Student: The nanobody covers an acidic patch of loops and helices on a bacterial carrier domain-containing protein.

The target sequence is: MDKGEIAAVVRRELQRIAPEADIEALDPDGDVREELDIDSMDLLRFVTALDAELGVSVPESDYRRIATVRGCTDYLAEKLAQRAAQRAAQGRR

The starting nanobody is: QLQLVESGGGLVQAGGSMRLSCAASRNFSNFIMGWHRQAPGKQRELVAKILRTTPDYADSVKGRFTISRDNTKNTVYLQMNSLKVEDTAVYYCAATGIRKKETYWGQGTQVTVSS

Here is the predicted structure of the unmutated complex.
Amino acid sequence: MDKGEIAAVVRRELQRIAPEADIEALDPDGDVREELDIDSMDLLRFVTALDAELGVSVPESDYRRIATVRGCTDYLAEKLAQRAAQRAAQGRR
Amino acid sequence: QLQLVESGGGLVQAGGSMRLSCAASRNFSNFIMGWHRQAPGKQRELVAKILRTTPDYADSVKGRFTISRDNTKNTVYLQMNSLKVEDTAVYYCAATGIRKKETYWGQGTQVTVSS
């Protein structure tokens, strides 16, 4: 899954959290909570949706890393690459 | 926090025009932006608001005032034409979040319309 596909997932799930928002207008480096005016429950729903779709669990300690569309995309790319490498290592046994 | 700074106010003759500006500290594309005014001894009243590209106006200013926004400059404008003495007030820029519905205010700019 390339970063463009991951960014599309991030934007789609943000649109589901904030149906009234114009996700296309987001600054990729802007804080999504501030730009979308979302609260902590909305953020939890977003994180839960990412786990459901991509299998990546984002702990609260990592929330600062997913504060922007770009940051969240990079975070998810890193976690998916780590999972693929771990699965490849396990399959060699 | 979203910070708002108004400019463009001053003294103008009745029948004249004036343009107010409000600079936001960050992207406000998903905020309801608005202008309110407060004349001495009166309550603050909505003048105009805009969500995305859809404006809405108080009846007293329809056809005379135009709200617009430039999201690339994080700025909202109020073009005021055919000004009347009763338009004299402090004008406040406001931003209301679309989900939490909290309103952030500027410090205001004085508009004085002389006859």
């Amino acid at each position: 899954m390339d970063k463009g596909e991951i960014a599309a997932v991030v934007r789609r799930e943000l649109q589901r959290i904030a149906p009234e928002a114009d996700i296309e207008a987001l600054d990729p480096d802007g804080d999504v909570r501030e730009e979308l005016d979302i609260d902590s429950m909305d953020l939890l729903r977003f994180v839960t949706a990412l786990d459901a779709e991509l299998g990546v669990s984002v702990p609260e300690s990592d929330y600062r890393r997913i504060a922007t569309v770009r940051g969240c995309t990079d975070y998810l790319a890193e976690k998916l690459a780590q999972r693929a490498a771990q699965r490849a290592a396990q399959g060699r046994r | 926090q979203l910070q708002l700074v108004e400019s463009g106010g001053g003294l103008v003759q009745a029948g004249g025009s004036m343009r107010l500006s409000c600079a936001a500290s960050r992207n406000f594309s998903n905020f309801i932006m608005g202008w309110h005014r407060q004349a001495p001894g009166k309550q603050r009243e909505l003048v105009a608001k805009i969500l995305r590209t859809t404006p809405d106006y108080a009846d007293s200013v329809k056809g005379r005032f135009t709200i617009s926004r430039d999201n690339t400059k994080n700025t909202v404008y109020l073009q005021m034409n055919s000004l009347k003495v009763e338009d004299t007030a402090v004008y406040y820029c406001a931003a209301t979040g679309i989900r939490k519905k909290e309103t952030y205010w500027g410090q205001g700019t004085q508009v004085t319309v002389s006859s």

How do they meet?

Tutor: Numbering is sequential along each chain. In the binder's CDR1 loop, Arg26 and Phe31 meet target Glu34, Asn27 hydrogen-bonds to target Ala25 and Glu35, and Asn30 touches target Ala21 and Asp22. In CDR3, Ile98, Arg99 and Lys100 together engage target Glu20, Asp37 and Asp42. All structures and outcomes here are computed, with no experimental confirmation.

Student: Each trial alters the best design so far. What does Asn27→Met/Arg99→Tyr do?

Tutor: It is predicted to diminish binding, and no reliable pose emerges. Methionine cannot reproduce Asn27's hydrogen bonds, nor tyrosine Arg99's salt bridges to target Glu20 and Asp42. Either loss could matter.

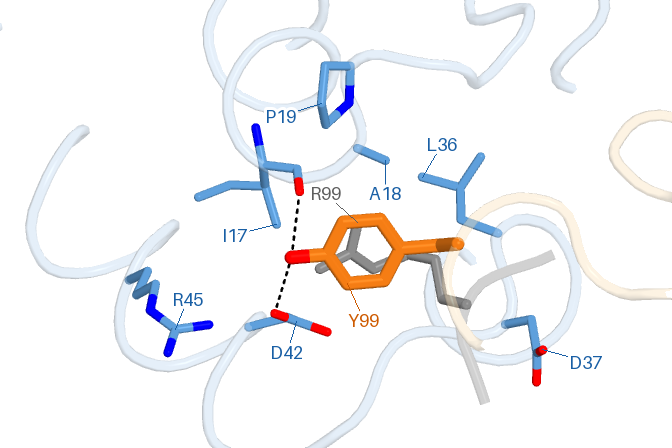
Arg99→Tyr near target Asp37 and Asp42, with the old side chain gray, the new orange and target residues blue. Throughout, dashed lines are the polar contacts of just the one model drawn; only those that persist from model to model count as bonds in the text.

Student: What about Gly97→Arg?

Tutor: This is a poorer predicted binder, with uncertain placement. Binder Gly97 only grazes target Asp37, and arginine may be too bulky there despite its complementary charge.

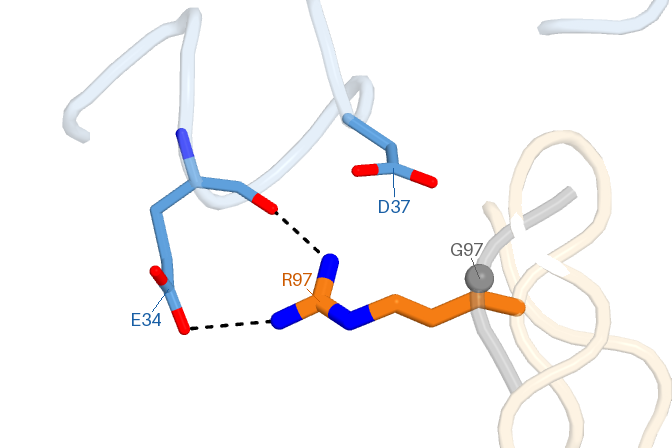
Gly97→Arg beside target Glu34 and Asp37.

Student: And Asn30→Leu/Arg99→His?

Tutor: The pair is expected to reduce affinity. The new contacts are unclear, but leucine lacks the amide for Asn30's hydrogen bond to the target's Asp22 backbone, and mostly neutral histidine is less suited to salt bridges.

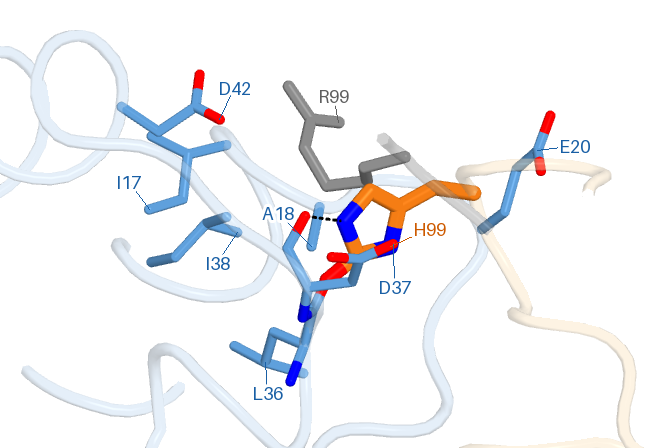
Arg99→His among target Glu20, Asp37 and Asp42.

Student: How does Lys100→Arg fare?

Tutor: Predicted binding stays about level. Arginine keeps the backbone hydrogen bond to target Asp37 and adds packing and a salt bridge there, without evident benefit. It is not adopted.

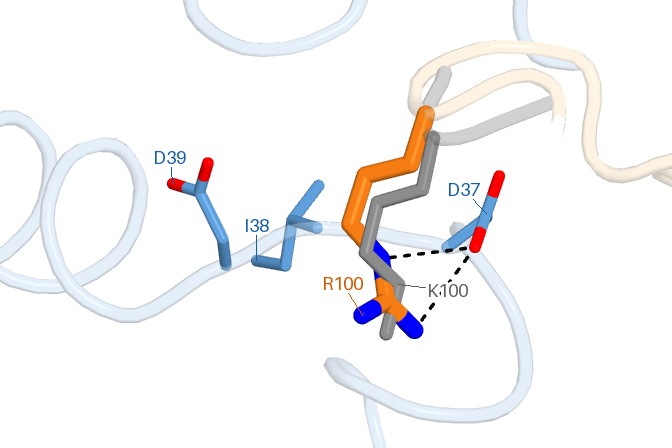
Lys100→Arg with target Asp37, Ile38 and Asp39.

Student: What happens with Gly97→Asp?

Tutor: Expected affinity falls, and the pose is uncertain. Target Asp37 could repel the new carboxylate, but since arginine also does worse, limited room or a need for glycine's flexibility seems likelier.

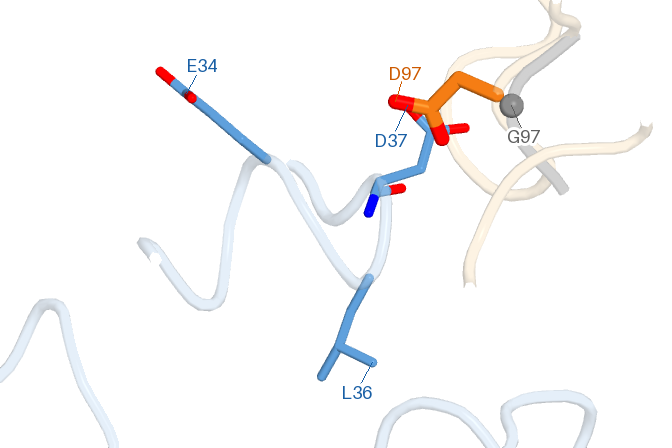
Gly97→Asp overlaid on the earlier pose, near target Glu34 and Asp37.

Student: And Ile98→Leu/Lys100→Ser?

Tutor: Predicted affinity hardly moves, so the starting design stays. Leu98 still packs against target Glu20 and gains a backbone hydrogen bond to target Asp37, while Ser100 adds another hydrogen bond to that aspartate. These gains leave the flat result unexplained.

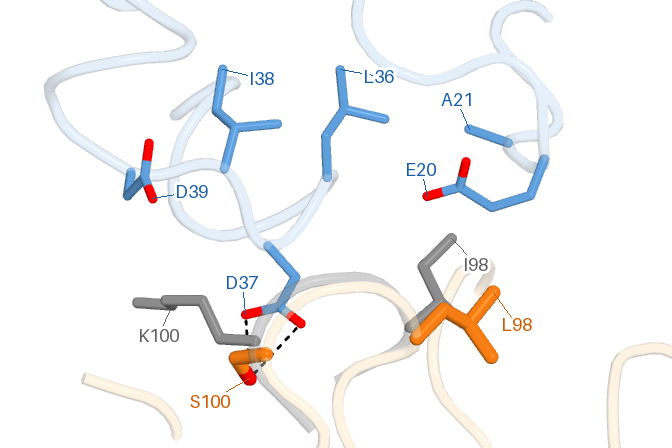
Ile98→Leu/Lys100→Ser with target Glu20, Asp37 and Asp39.

Student: What does Ser29→Val do?

Tutor: It leaves predicted binding essentially unchanged. Serine just brushes target Ala25, whereas valine packs against it and target Asp22. Binder Asn30 gains a hydrogen bond to target Glu35 as binder Asn27 loses one, perhaps an even trade.

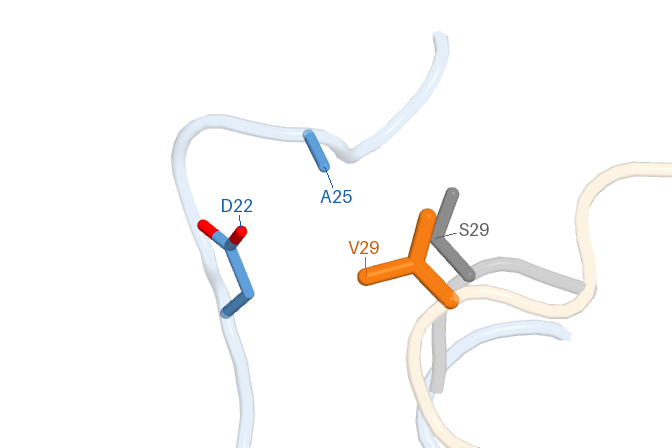
Ser29→Val beside target Asp22 and Ala25.

Student: How about Leu51→Arg/Lys100→Arg?

Tutor: This is a comparable predicted binder, and is not kept. In CDR2, Arg51 hydrogen-bonds to the target's Glu20 backbone, where leucine has no lasting contact, and Arg100 lies against target Asp37 and Asp39. Extra positive charge alone seems insufficient.

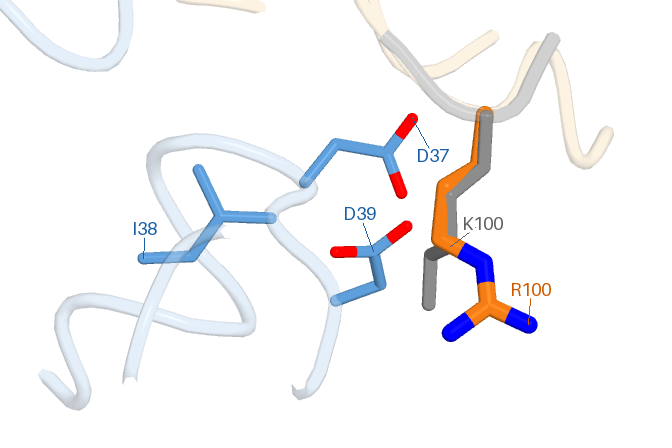
Lys100→Arg near target Asp37, Ile38 and Asp39.

Student: And Asn30→His/Ile98→Tyr?

Tutor: Together they are predicted to diminish binding, leaving no dependable pose. The larger rings may fit badly where Asn30 meets target Ala21 and Asp22, or where Ile98 meets target Glu20.

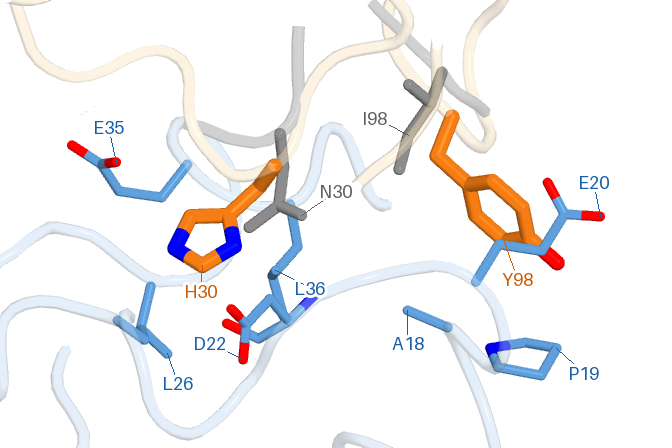
Asn30→His/Ile98→Tyr among target Glu20, Asp22 and Glu35.

Student: What comes of Asn27→Asp?

Tutor: That substitution is expected to reduce affinity, and the binder's placement becomes doubtful. Asparagine can donate hydrogen bonds to the target's Ala25 backbone and Glu35. Aspartate has a similar shape but cannot donate, and probably repels the glutamate.

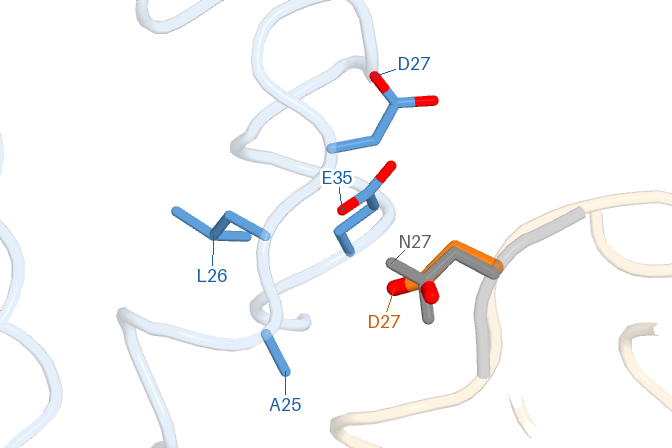
Asn27→Asp overlaid on the earlier pose, near target Ala25 and Glu35.

Student: What about Ile98→Leu alone?

Tutor: It is predicted to boost binding, giving a new best design so far. Packing against target Glu20 remains, and a backbone hydrogen bond to target Asp37 appears. Moving the side-chain branch away from the backbone may help the loop settle, though no net gain shows alongside Lys100→Ser.

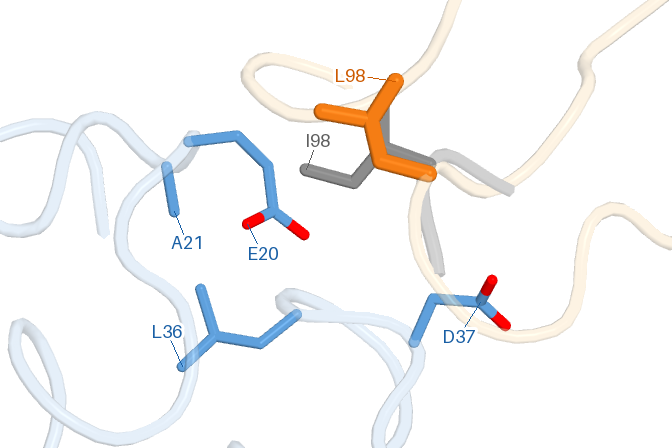
Ile98→Leu with target Glu20 and Asp37.

Student: On that design, what does Asn27→Gly/Asn30→Ser do?

Tutor: It makes a far poorer predicted binder, without a trustworthy pose. Both asparagines pack against the target and hydrogen-bond to its backbone, and the smaller replacements probably cannot reach as well.

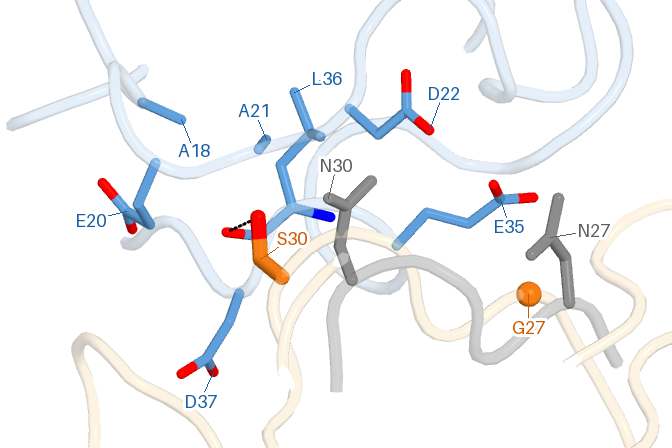
Asn27→Gly/Asn30→Ser near target Ala21, Asp22 and Glu35.

Student: And Ser29→Phe?

Tutor: Predicted binding diminishes. The ring adds packing against target Asp22 and Ala25, while binder Asn27 loses its hydrogen bond to target Glu35. Valine does both without penalty, so phenylalanine's greater bulk may be responsible.

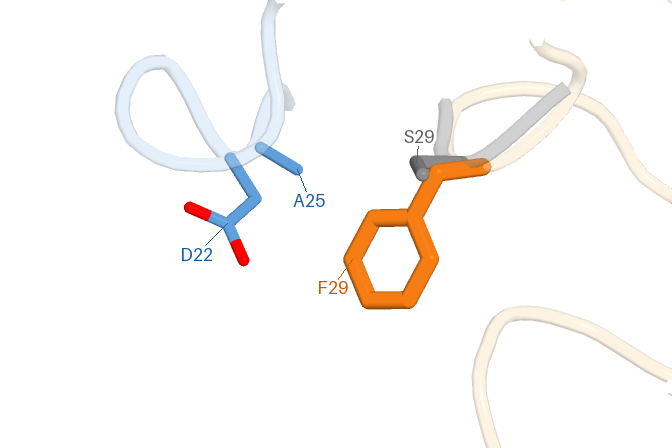
Ser29→Phe beside target Asp22 and Ala25.

Student: How does Gly97→Arg/Lys101→Gly fare?

Tutor: It is expected to reduce affinity sharply. Both original residues touch target Asp37, Lys101 through its backbone, but the variant cannot be placed reliably. Arg97 is unfavorable alone, making it the likelier cause.

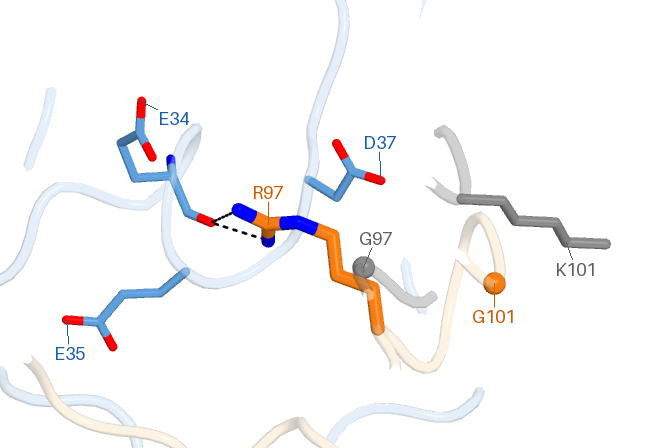
Gly97→Arg/Lys101→Gly with target Glu34, Glu35 and Asp37.

Student: What about Ser29→Ala/Lys101→Gly?

Tutor: This pair is expected to enhance affinity, and both substitutions carry forward. Ala29 still only skims target Ala25, and Gly101 retains the backbone hydrogen bond to target Asp37. Binder Lys100 gains a backbone-to-backbone bond with that aspartate and packing against target Ile38. Binder Asn30 adds packing against target Asp22, although binder Asn27 loses its bond to target Glu35. The loops may seat better, but neither substitution can be credited alone.

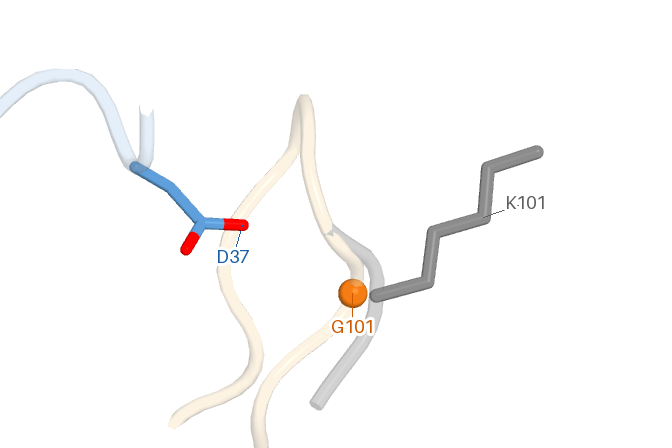
Lys101→Gly beside target Asp37.

Student: And Arg52→Ile/Leu98→His?

Tutor: Predicted binding drops steeply. Ile52 loses arginine's hydrogen bond to the target's Glu20 backbone. His98 still rests against that glutamate but loses the backbone bond to target Asp37. Packing by binder Asn30 and Arg99 also thins, so several losses may add up.

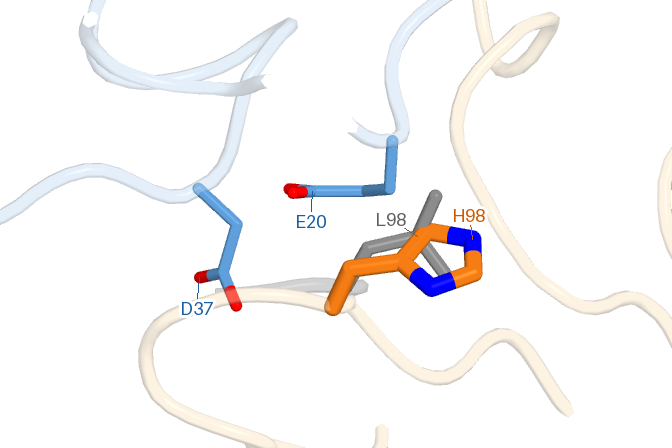
Leu98→His with target Glu20 and Asp37.

Student: What does Thr96→Ile/Gly97→Arg give?

Tutor: A much poorer predicted binder, with unresolved placement. Thr96 has no consistent target contact, so suspicion again falls on replacing the glycine beside target Asp37, though isoleucine may contribute.

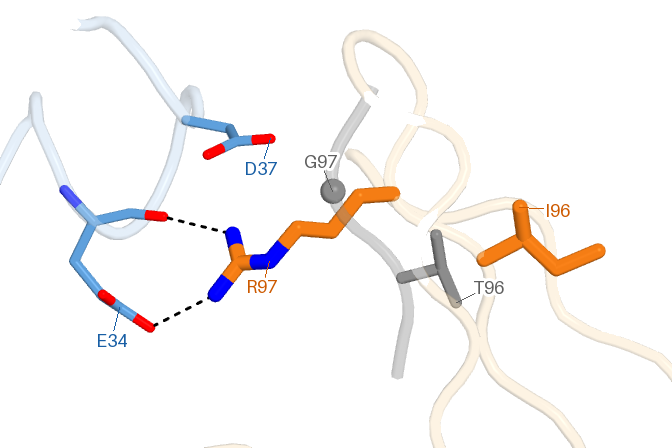
Thr96→Ile/Gly97→Arg near target Glu34 and Asp37.

Student: How about Asn30→Val/Arg99→Glu?

Tutor: These are predicted to diminish binding greatly, and no convincing pose results. Valine's side chain cannot hydrogen-bond to target Asp22, while glutamate would probably repel Arg99's salt-bridge partners, target Glu20 and Asp42.

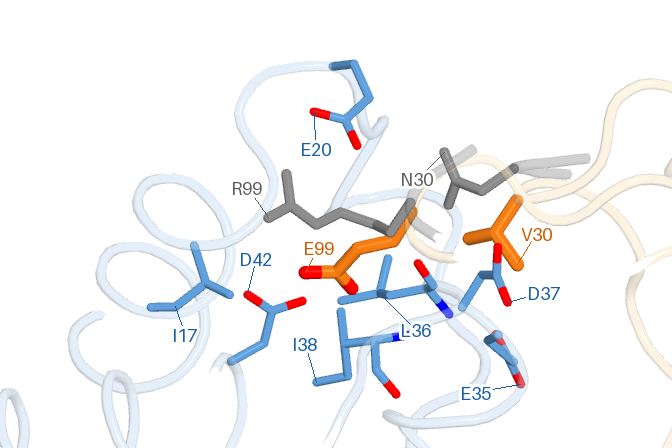
Asn30→Val/Arg99→Glu overlaid on the earlier pose, near target Glu20, Asp37 and Asp42.

Student: And Arg99→His/Lys100→Arg?

Tutor: The combination is predicted to boost binding and is kept. His99 replaces the salt bridges to target Glu20 and Asp42 with hydrogen bonds and removes a like charge near target Arg45. Arg100 adds a salt bridge to target Asp37, and binder Asn27 regains its bond to target Glu35. Earlier, Arg100 alone changes little and His99 does worse alongside Leu30, so the benefit may depend on the pairing or the surrounding substitutions.

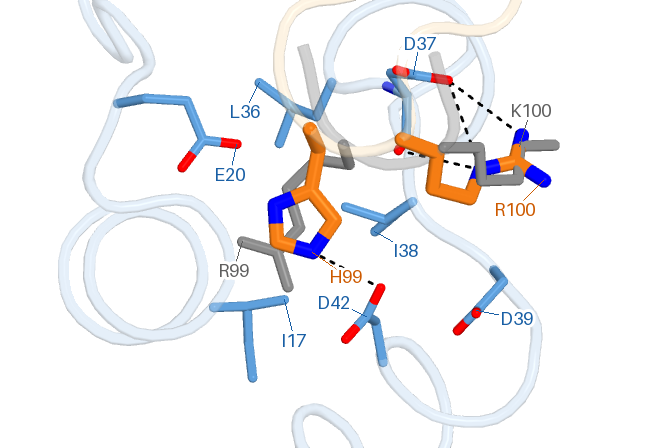
Arg99→His/Lys100→Arg among target Glu20, Asp37, Asp39 and Asp42.

Student: Which design is best overall?

Tutor: The one carrying Ser29→Ala/Ile98→Leu/Arg99→His/Lys100→Arg/Lys101→Gly. It is a far better predicted binder than the start, with a confidently modelled interface.

Its sequence is: QLQLVESGGGLVQAGGSMRLSCAASRNFANFIMGWHRQAPGKQRELVAKILRTTPDYADSVKGRFTISRDNTKNTVYLQMNSLKVEDTAVYYCAATGLHRGETYWGQGTQVTVSS

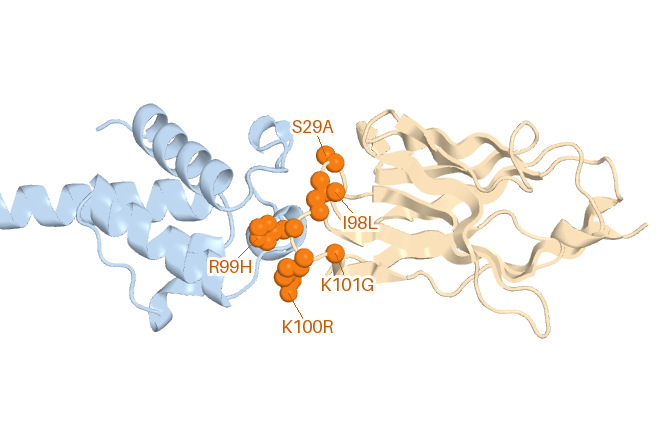
The final complex, with the target pale blue, the binder pale orange and side chains differing from the start as orange spheres.

Student: So what does this target want from a binder?

Tutor: The predictions favor well-placed hydrogen-bond donors over simply adding positive charge. In CDR1, that means Arg26 pairing with target Glu34, Asn27 and Asn30 bonding to the target backbone, Phe31 packing against target Glu35, and a small residue at 29.

In CDR3, they favor a backbone that hydrogen-bonds repeatedly to target Asp37, with glycine at 97 and leucine at 98. His99 reaching target Glu20 and Asp42, Arg100 pairing with target Asp37, and Gly101 are supported in combination.

They disfavor aspartate at binder position 27, phenylalanine at 29 and either charge at 97. Paired trials also caution against replacing the binder's Asn30 or Arg52, putting a ring at 98, or placing an acid at 99.